The starting design is an antibody Fv that sits against a helical surface of a Pseudomonas peptidase, whose sequence here may cover just one domain.

Starting design: VH: QVQLVQSGAEVKKPGASVKVSCKASGYTDPISLMNWMRQAPGQGLEWMGWILIAAGLTKYADKFQGRVTFTLDTSISTAYMELSRLRSDDTAVYYCARFDFFIRFLDYWGQGTLVTVSS VL: DVVMTQSPLSLPVTLGQPASISCRSSQSSPNLAALYRFHWYLQKPGQSPQLLIYKLSKRASGVPDRFSGSGSGTDFTLKISRVEAEDVGVYYCMQNTFEGLTFGQGTKLEIK

Target: MALNKPNQELRRDLIAAAFDLEEAALEMFRVAKQRGDTELLEAMRTIEKLHEQADRLTAYADEVKAARITRAKAE

The predicted pose of the binder on its target:
């Protein structure tokens, strides 16, 4: 079943936001790795929080695809 | 393709230590966590902890804190798990498995290493 | 600490019939992200565990579409629409956090 345009855009935006969070998490890992084990461990804890938000956004995108979350048509 | 090959079965007496190896063949991303689990005969899987391949950073499950040590030899792509002060209830099959920190599930498992602790 | 409780622990099934395995997490989280920390593994007789379902409902490579995963809140379900002989083994649910991994007790699926 094809999504209408507002819901296609919503799904795309949620997926893009999730990818941006994952990309930021990866860069945080790289920077922290250069600084030492204590800094890396702390960064990994922060990255886990970013993973949680990325997973949340991905789950919402899946709900939009399944039509369990919908955006009403604008004008 | 990643394969994890573990060292062979071991028989130990109570009070001894055992060191199990896990050699990765194929590419292993430095952001991977090598996890260790064990499975007592007829029992379920029990997580023991992980070691981060990139840095040797470790996390141990509370139950094993103070008895288990994870180490790496990156020159031969091998992770090690050493369990000390063995007792009979440490008899189990020990597994290594890869956890990619960014994918966040165990995707490759070693074949298992039986450690038998008996007097 | 998170505890994962599976039921049933023993599941005899007739070939060709459906099977359902439940897993409950002690961690009460309405957060949709908690659903994506949830995975299923199959340990066939004499083998190491292998990934079956990841992130709640996504089938691992090579897993037939007769396997499906679902869940909400703290309750998760693995379903096999039609059990085949190769499905015999112990099924584990697993939940991961930065603090560690937690497995369910396992469900032994057997052909009766």
């Amino acid at each position: 079943m094809a999504l209408n345009k507002p819901n296609q855009e919503l799904r795309r935006d949620l997926i893009a936001a999730a990818f941006d969070l994952e990309e930021a998490a990866l860069e945080m890992f790289r920077v922290a790795k250069q600084r030492g084990d204590t800094e890396l461990l702390e960064a990994m804890r922060t990255i886990e929080k970013l993973h949680e938000q990325a997973d949340r956004l991905t789950a919402y995108a899946d709900e939009v695809k399944a039509a369990r979350i919908t955006r009403a048509k604008a004008e | 393709q990643v394969q994890l090959v573990q060292s062979g079965a071991e028989v130990k007496k109570p009070g001894a230590s055992v060191k199990v190896s896990c050699k990765a063949s194929g590419y292993t991303d430095p952001i991977s966590l090598m996890n260790w689990m064990r499975q007592a005969p007829g029992q379920g899987l029990e997580w023991m902890g992980w070691i981060l391949i990139a840095a040797g950073l470790t996390k141990y499950a509370d139950k094993f804190q103070g008895r288990v040590t994870f180490t790496l030899d990156t020159s031969i792509s091998t992770a090690y798990m050493e369990l000390s002060r063995l007792r009979s209830d440490d008899t189990a099959v020990y597994y290594c498995a890869r956890f990619d920190f960014f994918i966040r599930f165990l995707d490759y498992w070693g074949q298992g290493t039986l450690v038998t602790v008996s007097s | 600490d998170v505890v994962m409780t599976q039921s049933p622990l023993s599941l005899p099934v007739t070939l060709g019939q459906p099977a359902s395995i439940s897993c409950r997490s002690s961690q009460s989280s309405p957060n949709l992200a908690a659903l994506y920390r949830f995975h299923w593994y199959l340990q066939k007789p004499g083998q190491s565990p292998q990934l079956l379902i990841y992130k709640l409902s996504k089938r691992a490579s090579g897993v037939p579409d007769r396997f499906s995963g679902s869940g909400s809140g703290t309750d998760f379900t693995l379903k096999i629409s039609r059990v085949e002989a190769e499905d015999v083994g112990v099924y584990y649910c697993m939940q991961n956090t930065f603090e560690g991994l937690t497995f369910g007790q396992g469900t032994k699926l057997e052909i009766k």

Numbering runs sequentially along each chain, not by an antibody scheme. Binder residues are marked heavy or light, and unmarked residues are the target's. The heavy loops cover a hydrophobic patch that includes Phe29, Leu40, Met44 and Ile47, while the light loops lie mostly along an acidic stretch from Glu48 to Asp62. All structures and binding effects are computed, not measured, and may be mistaken. Each round is compared with the baseline, the best design so far.

Q: Light Ala33 rests against Glu52, Asp55 and Arg56. What does light Ala33 to His do?

A: Predicted binding is essentially unchanged, and the baseline stays. Histidine hydrogen-bonds to Arg56 but leaves Asp55, perhaps an even trade.

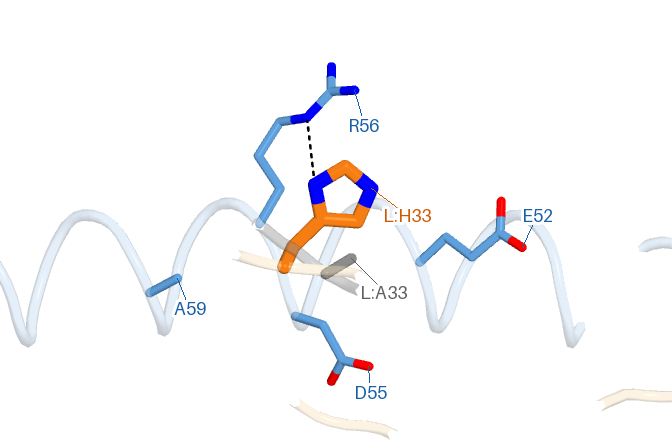
Light Ala33 to His beside Glu52, Asp55 and Arg56, with the old side chain gray, the new one orange and target residues blue. The close-ups each come from a single predicted structure, whose polar contacts are dashed; the text counts only contacts that most of the models share.

Q: Heavy Ile31 touches Phe29. How does heavy Ile31 to Leu fare?

A: It scores level with the baseline and is not kept. Leucine reaches Leu26 as well as Phe29, but these similar hydrophobic side chains seem interchangeable here.

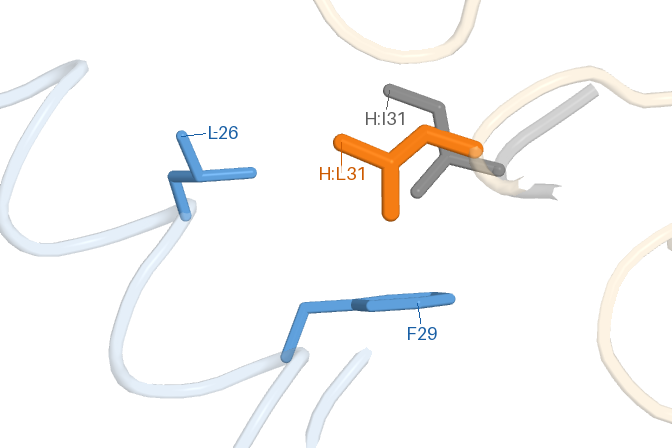
Heavy Ile31 to Leu near Leu26 and Phe29.

Q: Heavy Arg104 forms salt bridges with Glu22 and Asp55 and leans on His51. What if heavy Arg104 to Leu accompanies heavy Ile31 to Leu?

A: Predicted affinity falls sharply, and the binder cannot be placed reliably. Since heavy Leu31 alone is neutral, the likely cause is losing the arginine's charge between two acids.

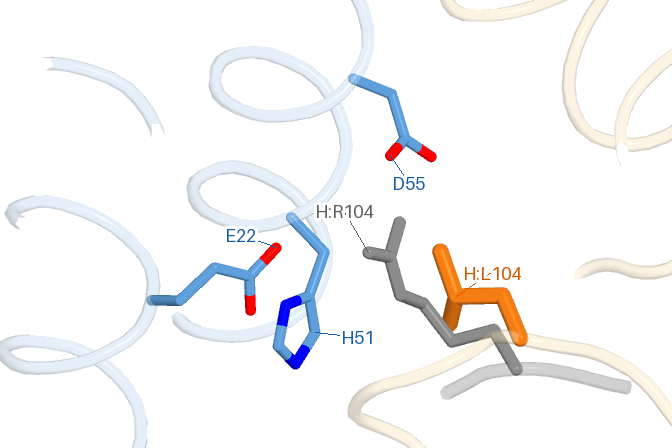
Heavy Arg104 to Leu near Glu22, His51 and Asp55.

Q: Heavy Trp50 grazes Met44, heavy Leu57 meets Asp37 and Leu41, and light Phe98 covers Leu41, Met44, Arg45 and Glu48. What follows from heavy Trp50 to Leu, heavy Leu57 to Tyr and light Phe98 to Tyr, plus light Ala33 to Val beside Glu52?

A: Predicted binding is greatly reduced, with no dependable bound structure. Reshaping several packing residues may spoil the fit, but none can be singled out.

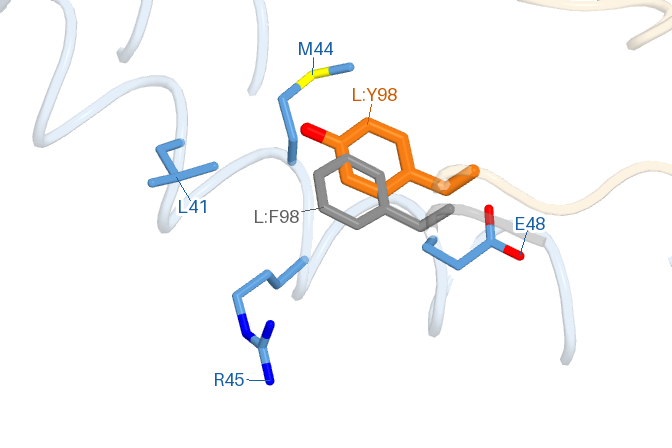
Light Phe98 to Tyr near Leu41, Met44, Arg45 and Glu48.

Q: Heavy Leu33 brushes Met44, heavy Leu52 meets Leu40 and Met44, heavy Ala54 touches Lys33, and heavy Phe102 spans Ala25, Leu26, Phe29, Ile47 and His51. What about heavy Leu33 to His, heavy Leu52 to Ile, heavy Ala54 to Val and heavy Phe102 to Pro?

A: The variant scores far below the baseline, and its placement is uncertain. Proline removes an aromatic ring and may distort CDR-H3, though the other substitutions could contribute.

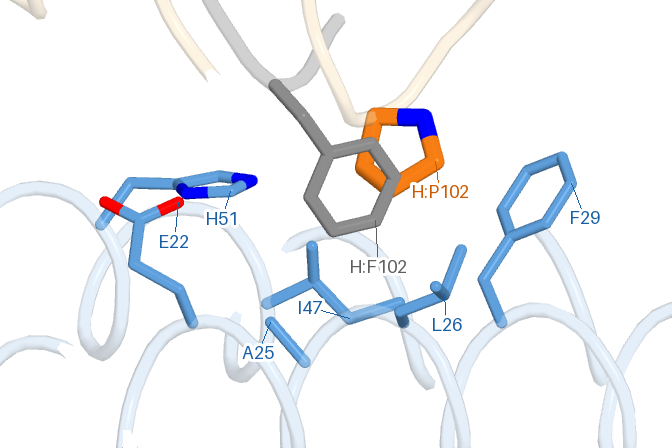
Heavy Phe102 to Pro near Ala25, Leu26, Phe29, Ile47 and His51.

Q: Light Asn31 skims Arg56, and light Arg37 pairs with Glu52. What happens with light Asn31 to Ile and light Arg37 to Gly, plus heavy Leu52 to Asn and heavy Leu57 to Phe over the hydrophobic patch?

A: Predicted affinity is much lower, and no trustworthy complex emerges. Removing a salt bridge and putting a polar amide against Leu40 and Met44 are both plausible costs.

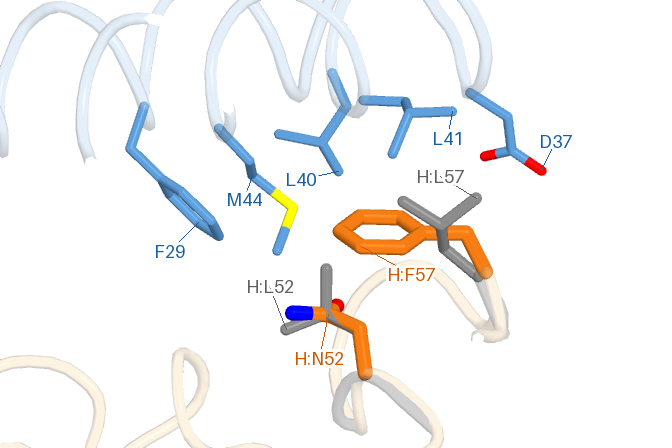
Heavy Leu57 to Phe and heavy Leu52 to Asn near Asp37, Leu40, Leu41 and Met44.

Q: Heavy Ile31 lies on Phe29, and light Phe98 on Leu41, Met44, Arg45 and Glu48. How does heavy Ile31 to Arg with light Phe98 to Leu compare?

A: Predicted affinity rises, and both substitutions enter the baseline. Arginine still touches Phe29. Light Leu98 gives up Leu41, keeps the other three partners and adds a backbone hydrogen bond with Glu48. Elsewhere, light Lys55 gains a salt bridge to Asp55, while heavy Phe102 leaves Phe29 and Ile47. The smaller leucine may let the light chain settle differently, but neither substitution is tested alone.

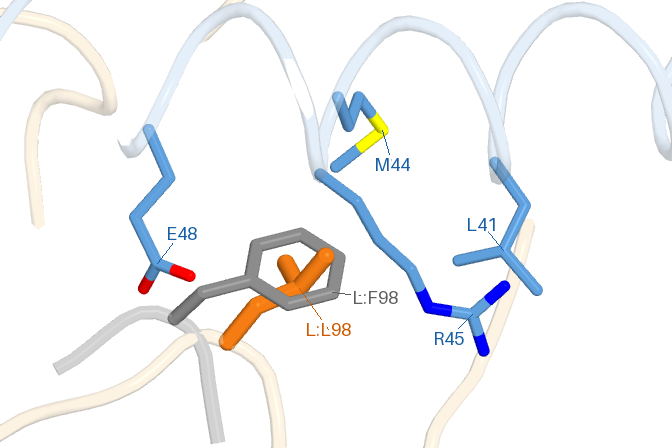
Light Phe98 to Leu near Leu41, Met44, Arg45 and Glu48.

Q: Light Leu98 now contacts Met44, Arg45 and Glu48. What does light Leu98 to Lys do?

A: Predicted binding is reduced, so leucine stays. Lysine only grazes Glu48, losing the packing and the backbone hydrogen bond. Despite the nearby acid, this position appears to favor hydrophobic contact.

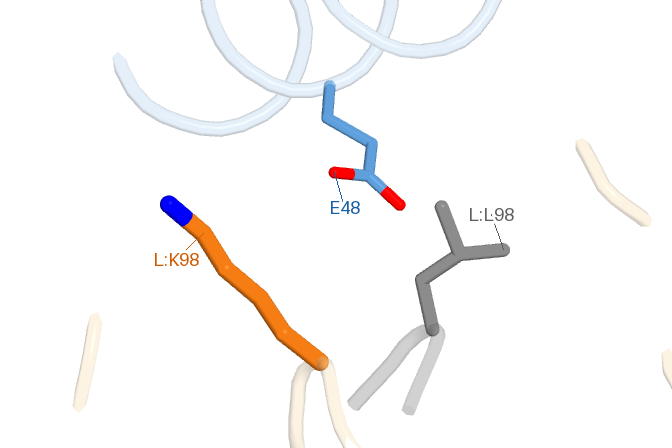
Light Leu98 to Lys near Glu48.

Q: Heavy Arg31 touches Phe29; heavy Leu52, Phe29, Leu40 and Met44; light Leu32, Arg56; and light Tyr36, Asp55, Arg56 and Ala59. What comes of heavy Arg31 to Pro, heavy Leu52 to Asp, light Leu32 to Phe and light Tyr36 to Arg?

A: This is expected to be a far weaker binder, with no well-defined position on the target. Burying aspartate against hydrophobic residues is one likely penalty, though the round cannot separate the four.

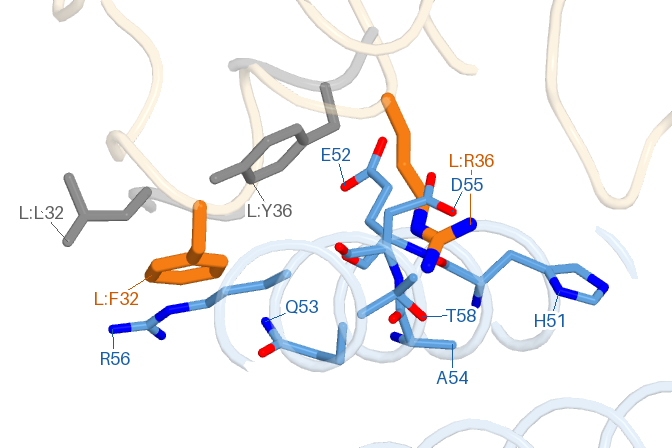
Light Tyr36 to Arg and light Leu32 to Phe near Glu52, Asp55 and Arg56.

Q: With heavy Leu52 seated on Phe29, Leu40 and Met44, what is the effect of heavy Leu52 to Pro alone?

A: Predicted affinity falls steeply, and the modelled complex becomes unreliable. Proline has less reach and constrains the backbone, so lost packing, a distorted loop or both may be responsible.

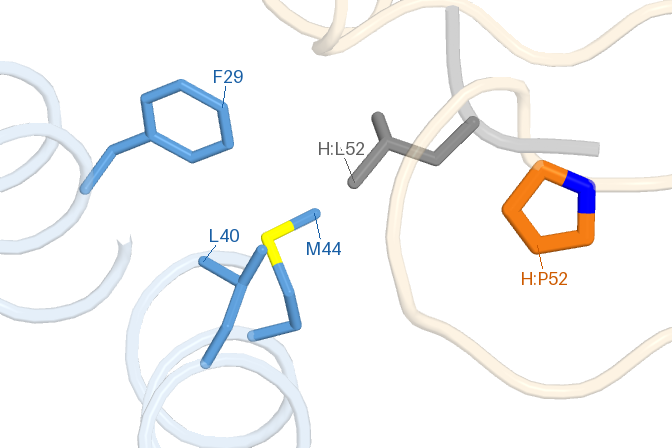
Heavy Leu52 to Pro near Phe29, Leu40 and Met44.

Q: Heavy Arg31 and heavy Leu52 share Phe29, light Lys58 pairs with Asp62, and light Leu98 meets Met44, Arg45 and Glu48. How do heavy Arg31 to Met, heavy Leu52 to Ile, light Lys58 to Asn and light Leu98 to Gln fare together?

A: They score far below the baseline. Methionine touches Leu26 and Phe29, but isoleucine loses Leu40 and Met44, asparagine finds no lasting partner, and glutamine merely brushes Glu48 and Glu52. The salt bridge from light Arg37 to Glu52 also goes. The loss probably reflects thinner packing and fewer charge pairs combined.

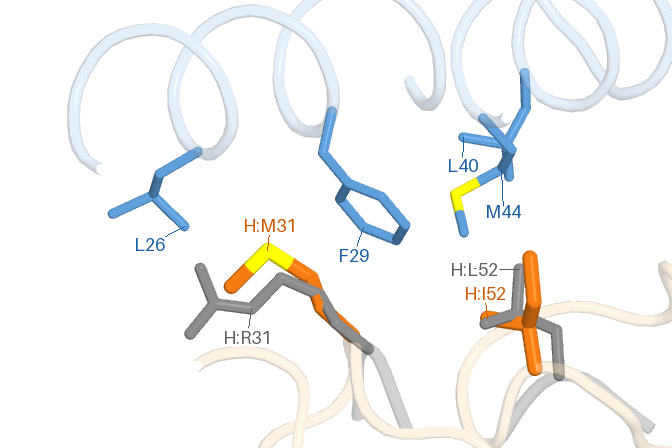
Heavy Leu52 to Ile and heavy Arg31 to Met near Leu26, Phe29, Leu40 and Met44.

Q: Light Ala33 currently touches Glu52 and Arg56. What does light Ala33 to Gly do?

A: Predicted binding is improved, and glycine joins the baseline. It makes little contact itself, but light Asn31 now hydrogen-bonds to Glu52 and rests against Arg56, and heavy Phe102 regains Phe29. Since the bulkier histidine is tolerated in the first round, backbone freedom seems a likelier reason than size alone.

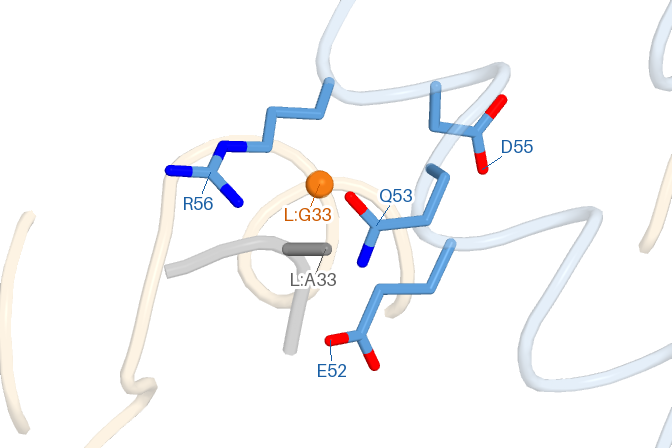
Light Ala33 to Gly near Glu52, Asp55 and Arg56.

Q: Heavy Leu57 meets Asp37 and Leu41; heavy Phe101, Phe29, Met44, Ile47 and His51; light Tyr36, Asp55, Ala59 and Asp62; and light Arg37, Glu52. What results from heavy Leu57 to Ile, heavy Phe101 to Trp, light Tyr36 to Ala and light Arg37 to Lys?

A: Predicted affinity is higher, and all four are carried forward. Tryptophan covers Ala25, Leu26, Phe29, Ile47 and His51, while heavy Phe102 leaves the first three and heavy Trp50 settles on Met44. Lysine forms salt bridges with both Glu48 and Glu52, isoleucine trades Leu41 for Leu40, and alanine keeps only Asp55. The broader ring and the added charge pair are plausible contributors, but the credit belongs to the set.

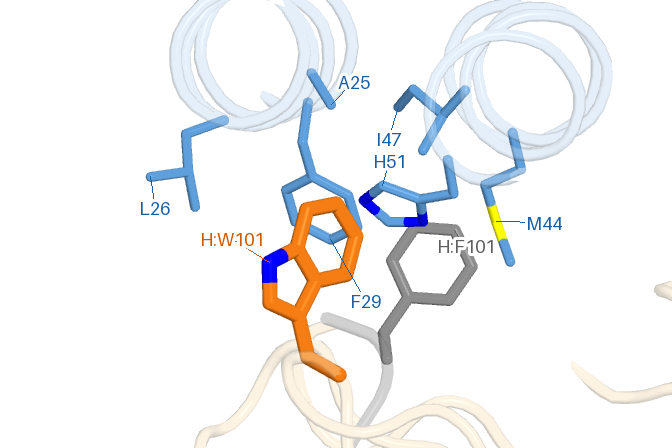
Heavy Phe101 to Trp near Ala25, Leu26, Phe29, Ile47 and His51.

Q: Heavy Arg31 and heavy Trp101 both lie on Leu26 and Phe29, light Leu32 meets Ala59 and Tyr60, and light Ser29 has no regular partner. What about heavy Arg31 to Tyr, heavy Trp101 to Tyr, light Ser29 to Ala and light Leu32 to Pro?

A: Predicted affinity is lower, and the baseline holds. Heavy Tyr101 hydrogen-bonds to the Leu26 backbone but loses Ala25, Phe29 and Ile47. Heavy Tyr31 adds a hydrogen bond to Arg30, proline touches Arg56 and Tyr60, and alanine stays unengaged. The new bonds may not repay the lost packing, though no single cause is isolated.

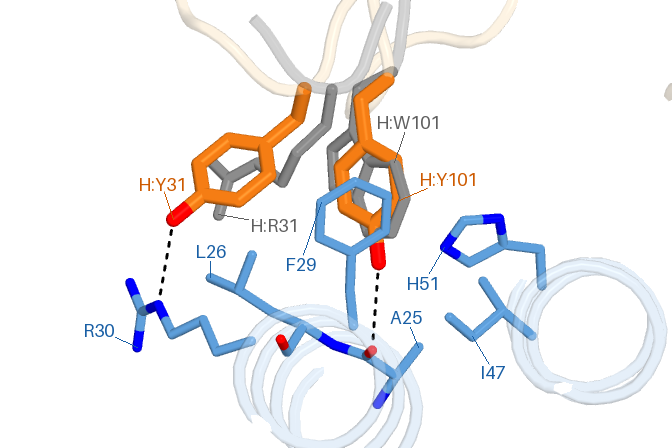
Heavy Trp101 to Tyr and heavy Arg31 to Tyr near Leu26, Phe29, Arg30 and His51.

Q: Heavy Arg31 contacts Leu26 and Phe29. How does heavy Arg31 to Tyr do by itself?

A: The variant is expected to be a weaker binder, so arginine stays. Tyrosine keeps both partners and hydrogen-bonds to Arg30, which leaves the decline unexplained by contacts. The preceding loss therefore cannot be pinned on heavy Tyr101 alone.

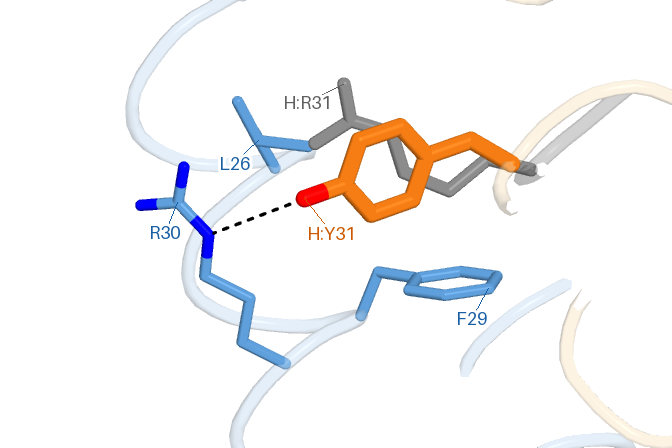
Heavy Arg31 to Tyr near Leu26, Phe29 and Arg30.

Q: Light Leu32 lies on Ala59 and Tyr60, and light Gly33 skims Glu52, Asp55 and Arg56. What do light Leu32 to Phe and light Gly33 to Asp do?

A: Predicted binding is greatly reduced, and neither is kept. Aspartate forms a salt bridge with Arg56, but phenylalanine shifts to Glu52 and light Asn31 leaves Arg56. Lost hydrophobic packing, reduced loop freedom or repulsion from neighboring acids may outweigh the new pair.

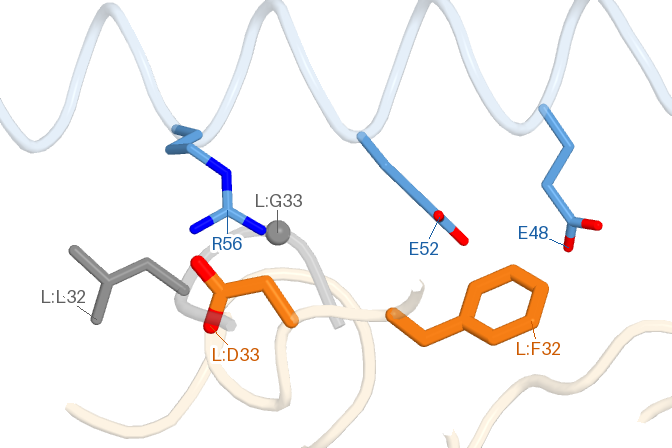
Light Leu32 to Phe and light Gly33 to Asp near Glu48, Glu52 and Arg56.

The best design carries heavy Arg31, heavy Ile57, heavy Trp101, light Gly33, light Ala36, light Lys37 and light Leu98. Its predicted affinity is far higher than the starting design's, and its interface is modelled with confidence.

Final design: VH: QVQLVQSGAEVKKPGASVKVSCKASGYTDPRSLMNWMRQAPGQGLEWMGWILIAAGITKYADKFQGRVTFTLDTSISTAYMELSRLRSDDTAVYYCARFDWFIRFLDYWGQGTLVTVSS VL: DVVMTQSPLSLPVTLGQPASISCRSSQSSPNLGALAKFHWYLQKPGQSPQLLIYKLSKRASGVPDRFSGSGSGTDFTLKISRVEAEDVGVYYCMQNTLEGLTFGQGTKLEIK

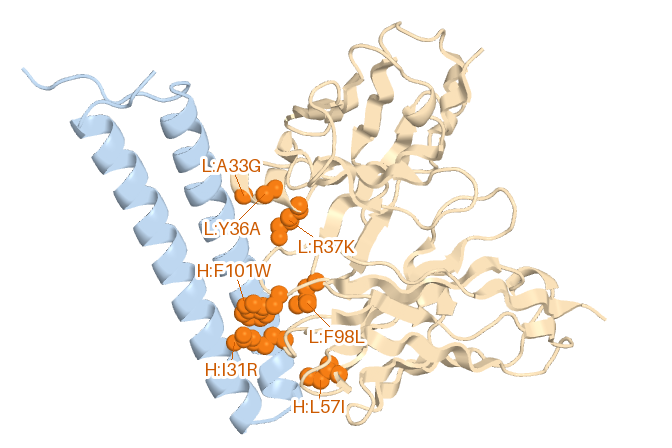
The final complex, with the target pale blue, the binder pale orange and side chains that differ from the start as orange spheres.

On the target's hydrophobic patch, the predictions favor leucine at heavy 52 against Phe29, Leu40 and Met44, and a large aromatic at heavy 101 reaching from Ala25 to His51. Leucine also suits light 98, beside Arg45 and Glu48, and arginine is preferred to tyrosine at heavy 31.

Facing the acids, they favor positive side chains: heavy Arg104 for Glu22 and Asp55, light Lys37 for Glu48 and Glu52, light Lys55 for Asp55 and light Lys58 for Asp62. CDR-L1 does best with glycine at light 33 and light Leu32 left on Ala59 and Tyr60, and needs no ring at light 36. Support for heavy Trp101, light Leu32, light Ala36 and the lysines comes only from contacts and grouped substitutions.

The predictions argue against proline at heavy 52, lysine at light 98 and removing the charge at heavy 104, and more tentatively against polar residues on the hydrophobic patch. An added hydrogen bond or salt bridge does not by itself ensure higher predicted affinity.